The target is inosine-5'-monophosphate dehydrogenase from Kiritimatiellales, possibly just one domain of it.

Target sequence: MGTVNRLLDSKGRDVLSVSADTPVYDALKEMEDRAMGSSLILEDGKLVGIITERDCTRKVVLEDKDIHQMKVRDIMSTDLATILPDESLEECMRLITANRIRHLPVVDENGEVGGVVSIGDVVKYLVTEKEFVIKNLENYITGTGM

Starting minibinder sequence: SDEDREINEEIKREFLEELIEILEEIYELIDNNDFDNDEGTEIMVRLVMELDRIIIKFIKIIQ

Computed backbone of the complex, before any changes:
């Protein structure tokens, strides 16, 4: 089973961040422009929150609020689940399902953000790894069957 | 015996077919964006874990 570090090596460690004072519309546009489903909120280099496209839908759009007047701090999540980079992807999936989240910040022992992983990232990585194993098994069978 | 060897090869082929079916189910969920909710996420996690379980069984059979 792979680790969070190995997944990040494969997918990239790029992290979108905004300030808590950023208008929600601007944060959402940045997420769209970067093709990212979430943004972290950093204060003095420290992770203090996360905002997702789902948060924007649920807490602004469906509540008929003005997305241009609301700030990220008004809707961001601050009770954060995080994962260490050396943790297994199995633990990553457990945290994602247990906390009902789809984006998990990767934070080291020093509190430094090393990336963000989504359930899609994890599944893509694990499926790709297992496809390789299955292909090797297929070759083993066809090679002995000839 | 030749019969035992042929039965073992059929068993291995059946495991491979099962792995491919599960993998196709996973890709269908990905293509349909069906893990964009809690139920879809849980189904996806279970399929990935099942795929791993069957791979482990298959490897034990061919050893």
């Amino acid at each position: 089973m792979g680790t969070v570090n190995r997944l990040l090596d494969s997918k990239g460690r790029d992290v979108l961040s905004v300030s808590a004072d950023t208008p929600v519309y601007d944060a959402l546009k940045e997420m769209e422009d970067r093709a990212m489903g979430s943004s972290l909120i950093l204060e003095d280099g420290k992770l203090v929150g996360i905002i997702t496209e789902r948060d924007c839908t649920r807490k602004v759009v469906l509540e008929d609020k003005d997305i241009h007047q609301m700030k990220v701090r008004d809707i961001m999540s601050t009770d954060l689940a995080t994962i260490l980079p050396d943790e297994s992807l199995e633990e990553c999936m457990r945290l994602i399902t247990a906390n009902r989240i789809r984006h998990l910040p990767v934070v080291d022992e020093n509190g430094e953000v090393g990336g963000v992983v989504s359930i899609g990232d994890v599944v893509k990585y694990l499926v790709t790894e297992k496809e390789f194993v299955i292909k090797n098994l297929e070759n083993y069978i066809t090679g002995t069957g000839m | 015996s030749d019969e035992d060897r042929e039965i073992n090869e059929e068993i291995k082929r059946e495991f491979l077919e099962e792995l491919i079916e599960i993998l196709e189910e996973i890709y269908e969920l990905i293509d349909n964006n069906d893990f964009d909710n809690d139920e879809g996420t849980e189904i996806m996690v279970r399929l990935v874990m099942e795929l791993d379980r069957i791979i482990i069984k298959f490897i034990k059979i061919i050893q």

All structures and outcomes here are computed, so the effect of each swap in the binder is a prediction rather than a measurement.

## Positions 23, 58 and 62

Would Leu23Lys, Phe58Lys and Ile62Val strengthen the binder's grip? No, the predicted grip is far weaker. In the parent, these positions rest against the target's Glu131, Leu137 and Ile141, and Tyr140, respectively. The variant cannot be placed reliably. A charge beside the greasy Leu137 and Ile141 may be costly, though no swap is isolated.

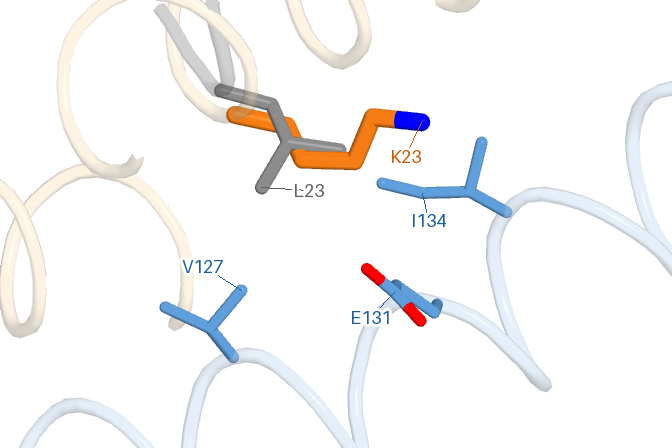
Leu23Lys near the target's Val127, Glu131 and Ile134, with the old side chain gray, the new one orange and target residues blue. The close-ups each come from a single predicted structure, whose polar contacts are dashed; the description keeps to bonds found in a majority of the models.

## Position 52

Is Asp52Tyr likely to hurt the interaction? Yes, it is predicted to. Asp52, on the binder's second helix, forms a salt bridge with the target's Lys130. Tyrosine is bulkier and uncharged, so losing that pairing is a plausible cause, although the variant's pose is too uncertain to tell.

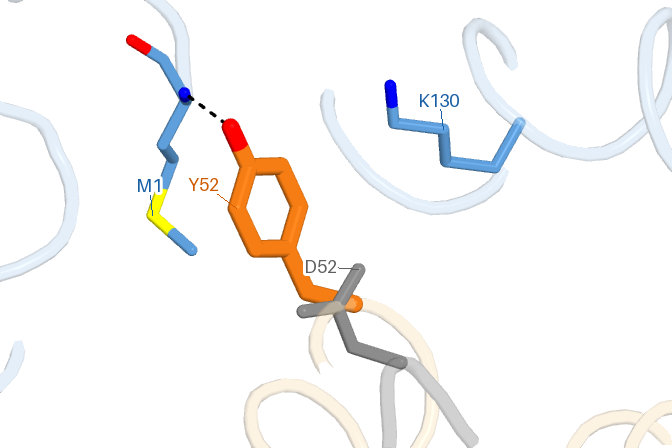
Asp52Tyr with the target's Met1 and Lys130.

## Positions 19, 44 and 58

Would trading the parent for Leu19Ala, Met44Ser and Phe58Asp improve our hit? No, it is a predicted setback. The original side chains meet the target's Ile134, Val123, and Leu137 and Ile141, respectively. No dependable pose emerges, perhaps because every swap removes hydrophobic surface.

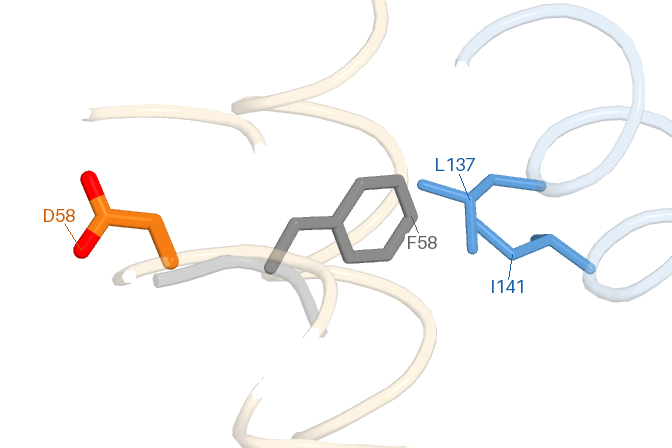
Phe58Asp beside the target's Leu137 and Ile141.

## Positions 27, 48 and 58

Is combining Tyr27Trp, Val48Tyr and Phe58Trp an upgrade? No, more of a predicted sidegrade. Trp27 keeps the hydrogen bond to the target's Glu131 and adds Lys124. Tyr48 trades the target's Val123 for Met93 and Lys130, while Trp58 keeps its partners. The binder's Ile62 loses Tyr140. The larger rings seem to fit without net benefit.

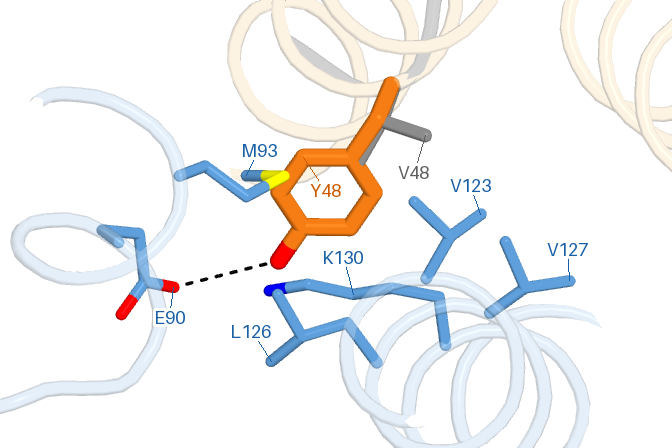
Val48Tyr among the target's Glu90, Met93, Val123, Leu126, Val127 and Lys130.

## Position 26

Would Ile26Leu tighten the binder's hold? Yes, predicted binding is far stronger, and this variant becomes the parent. Both side chains touch the target's Val127 from the first helix. The gains lie nearby: the binder's Ile30 now meets Lys124 and Val127, and its Phe35 backbone hydrogen-bonds to Arg102. Leucine branches farther from the backbone and suits helices better, which may let this region settle against the target.

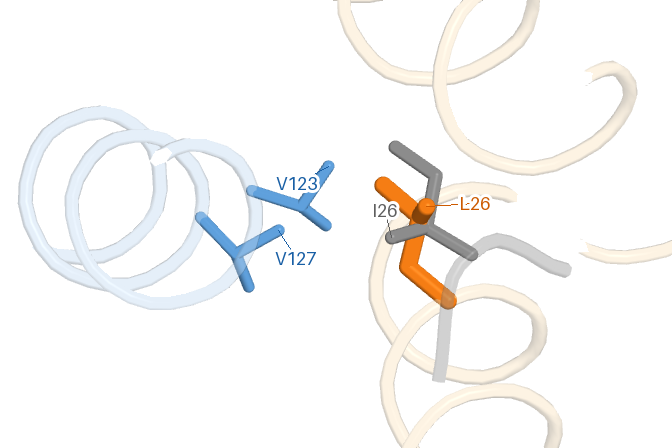
Ile26Leu beside the target's Val123 and Val127.

## Position 19

Is Leu19Glu likely to harm binding? Yes, the predicted damage is large. Leu19, on the first helix, lies against the target's Ile134, and with glutamate no trustworthy pose is found. Burying a carboxylate against a hydrocarbon side chain probably costs water contacts that nothing replaces.

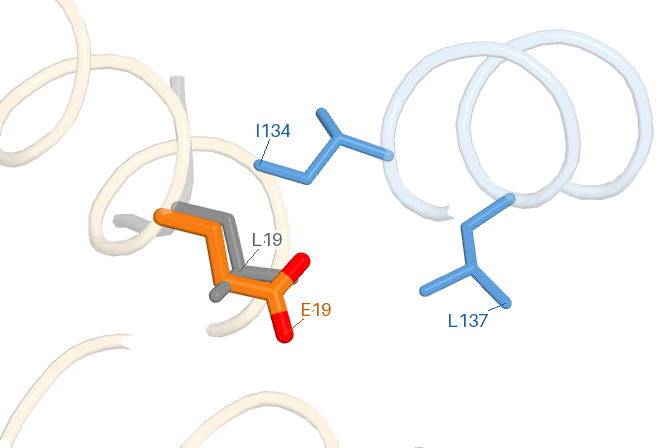
Leu19Glu near the target's Ile134 and Leu137.

## Positions 30, 58 and 62

Would adopting Ile30Met, Phe58Leu and Ile62Met improve our hit? No, the predicted change is lateral. Leu58 keeps the target's Leu137 and Ile141, and Met62 now reaches both as well as Tyr140. However, the binder's positions 30 and 44 lose Val123. The gains and losses may cancel.

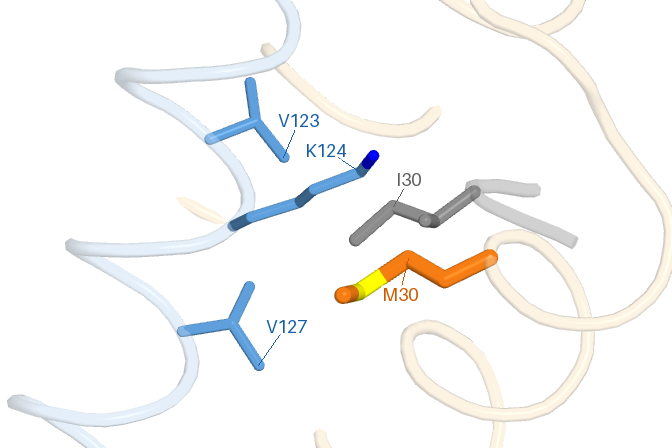
Ile30Met with the target's Val123, Lys124 and Val127.

## Positions 9, 58 and 62

Do Glu9Leu, Phe58Ile and Ile62Val make an upgrade? No, a sidegrade is predicted. Leu9 reaches the target's Ile141, where glutamate had no lasting contact, while the shorter Val62 lets go of Tyr140. Ile58 still meets Leu137 and Ile141, suggesting that this position can do without an aromatic ring.

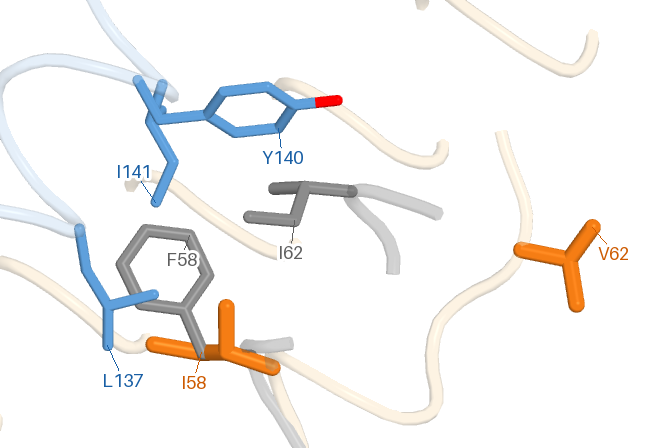
Phe58Ile and Ile62Val near the target's Leu137, Tyr140 and Ile141.

## Position 20

Would Ile20Tyr strengthen the grip? No, predicted binding stays roughly where it was. Ile20 only grazes the target's Ile134, whereas tyrosine leans on Ile134 and Glu138 and hydrogen-bonds to the latter. A bond at the rim may gain little over bonds to water.

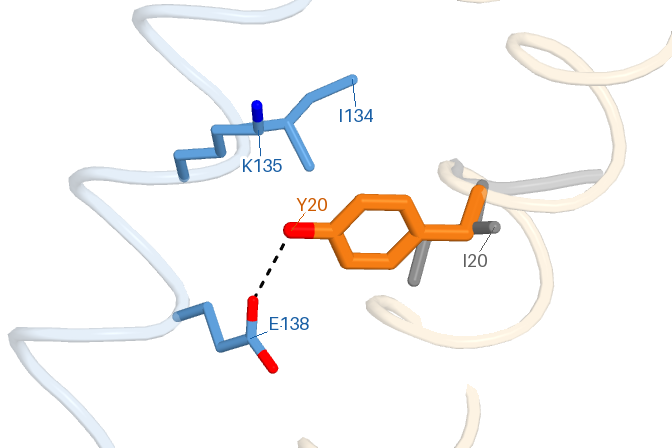
Ile20Tyr with the target's Ile134, Lys135 and Glu138.

## Position 35

Is Phe35Leu likely to hurt? Yes, the interaction is predicted to weaken. From the loop between the binder's helices, Phe35 covers the target's Ile119, Gly120, Val123 and Lys124. Leucine keeps only Ile119 and the backbone hydrogen bond to Arg102. The broad ring apparently fills a surface that leucine cannot span.

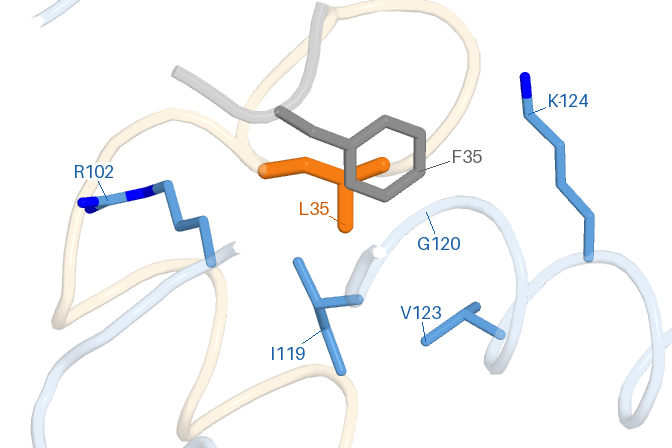
Phe35Leu among the target's Arg102, Ile119, Gly120, Val123 and Lys124.

## Positions 12, 20 and 27

Would switching to Lys12Leu, Ile20Leu and Tyr27Leu improve our hit? No, it is predicted to be a lateral move. Leu12 and Leu27 only brush the target residues their predecessors rested on, Leu20 remains marginal, and the hydrogen bond to the target's Glu131 disappears. That bond seems dispensable, at least in this combination.

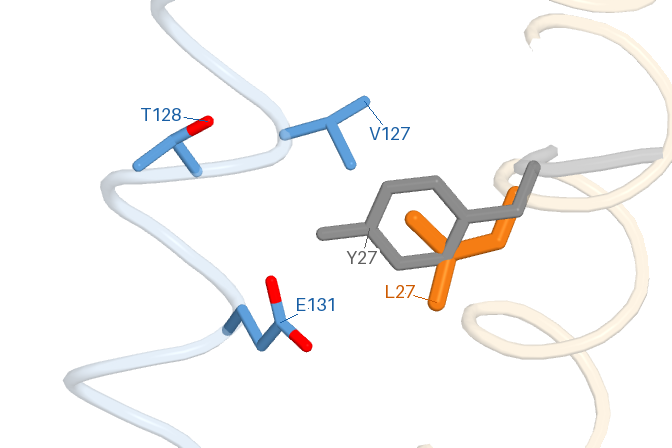
Tyr27Leu beside the target's Val127, Thr128 and Glu131.

## Position 16

Is Leu16Asp an upgrade? No, it is a large predicted downgrade. Leu16 lies against the target's Glu138, so aspartate brings negative charges together. Repulsion may shift the first helix: the binder's Asn8 gains contact with Ile141, while its Leu23, Ile30 and Phe35 lose Glu131, Val127 and Val123, respectively.

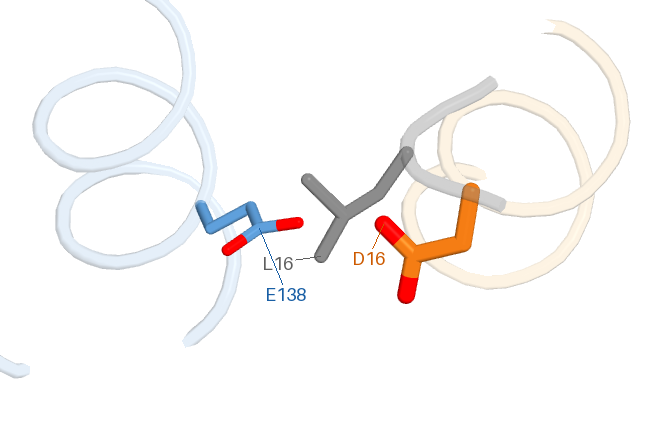
Leu16Asp beside the target's Glu138, with the old binder laid onto the new pose.

## Positions 41, 49 and 62

Would Thr41Val, Met49Phe and Ile62Met strengthen the hold? Yes, predicted binding improves, and all three carry forward in the new parent. Val41 and Met62 keep the target's Ile119 and Tyr140, respectively. Where Met49 only skimmed the target's Met93, Phe49 lies across Glu90, Met93 and Arg94. That wider coverage is a tempting explanation, but the swaps arrive together and none can claim the credit.

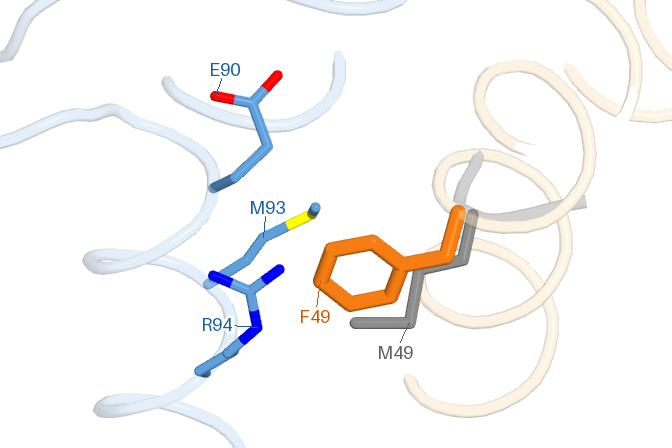
Met49Phe against the target's Glu90, Met93 and Arg94.

## Position 16 again

Is Leu16Met likely to hurt the interaction? No, it is expected to stay about the same. Methionine keeps the target's Glu138 and Ile141 and extends to Ile134 and Leu137. It stays uncharged, and its flexibility may offset the extra contact.

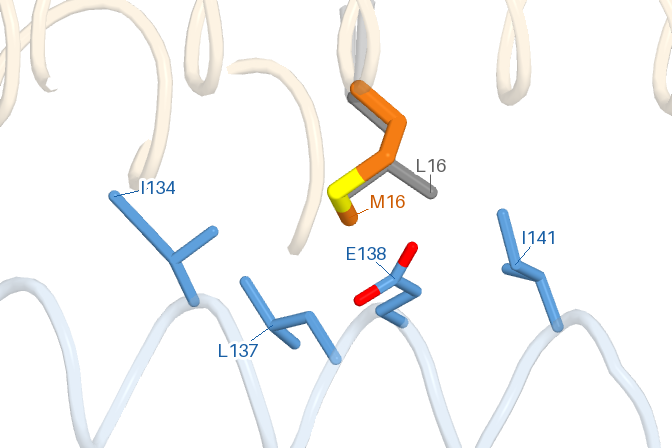
Leu16Met among the target's Ile134, Leu137, Glu138 and Ile141.

## Positions 16, 20 and 58

Would moving to Leu16Val, Ile20Gly and Phe58Tyr improve our hit? No, it is a major predicted setback. Val16 adds the target's Leu137, but Gly20 gives up its faint contacts, Tyr58 loses Ile141, and the binder's Met62 loses Tyr140. Glycine and valine may also destabilize the first helix, though the blame cannot be assigned.

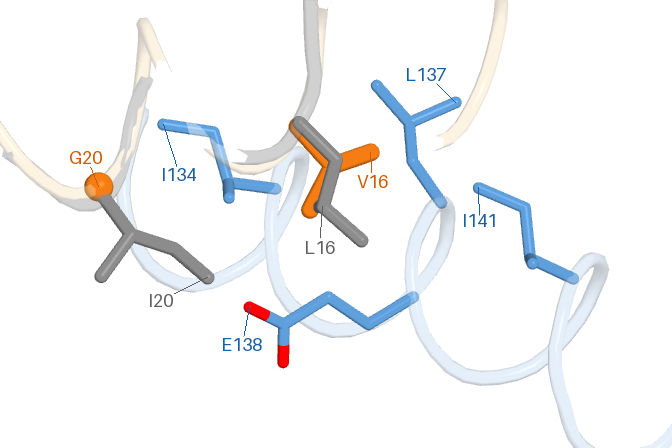
Leu16Val and Ile20Gly near the target's Ile134, Leu137, Glu138 and Ile141.

## Positions 23, 35 and 58

Are Leu23Met, Phe35Asp and Phe58Leu an upgrade? No, a predicted downgrade. Met23 adds the target's Val127 and Ile134, and Leu58 keeps its partners. Asp35, however, abandons the target's Gly120, Val123 and Lys124 and loses the hydrogen bond to Arg102. Since Phe35Leu alone also fares poorly, the missing ring is the likeliest cause.

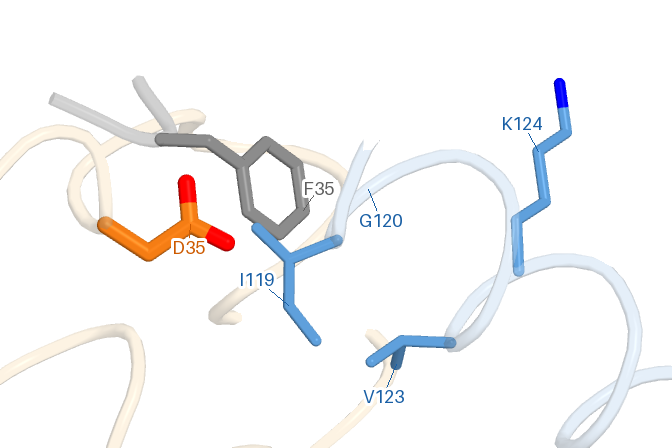
Phe35Asp near the target's Ile119, Gly120, Val123 and Lys124.

## What this target wants

The best design carries Ile26Leu, Thr41Val, Met49Phe and Ile62Met, and is predicted to bind far better than the start.

Final sequence: SDEDREINEEIKREFLEELIEILEELYELIDNNDFDNDEGVEIMVRLVFELDRIIIKFIKIMQ

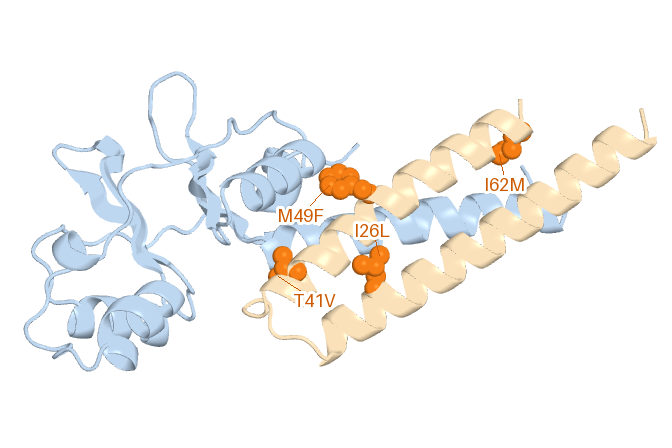
The final complex, with the target pale blue, the binder pale orange and side chains that differ from the start as orange spheres.

The predictions favor hydrophobic cover along the target helix running from Ile119 to Ile141. On the binder, that means leucine at 19 against Ile134, leucine over isoleucine at 26 against Val127, and phenylalanine at 35 over Gly120, Val123 and Lys124. Position 16 takes leucine or methionine, and 58 appears to accept several nonpolar side chains. Val41, Phe49 and Met62 are favored as a set, with Phe49 covering the neighboring patch around the target's Met93.

The modelled salt bridges are worth keeping, especially the binder's Asp52 with the target's Lys130. The binder's Asp36 and Asp38 also pair with Arg102, though neither is varied here.

The predictions argue against acidic residues at binder positions 16 and 19, smaller side chains at 35 and, less certainly, charge at 58 or glycine at 20. Extra contacts at the rim are not, on their own, expected to strengthen binding.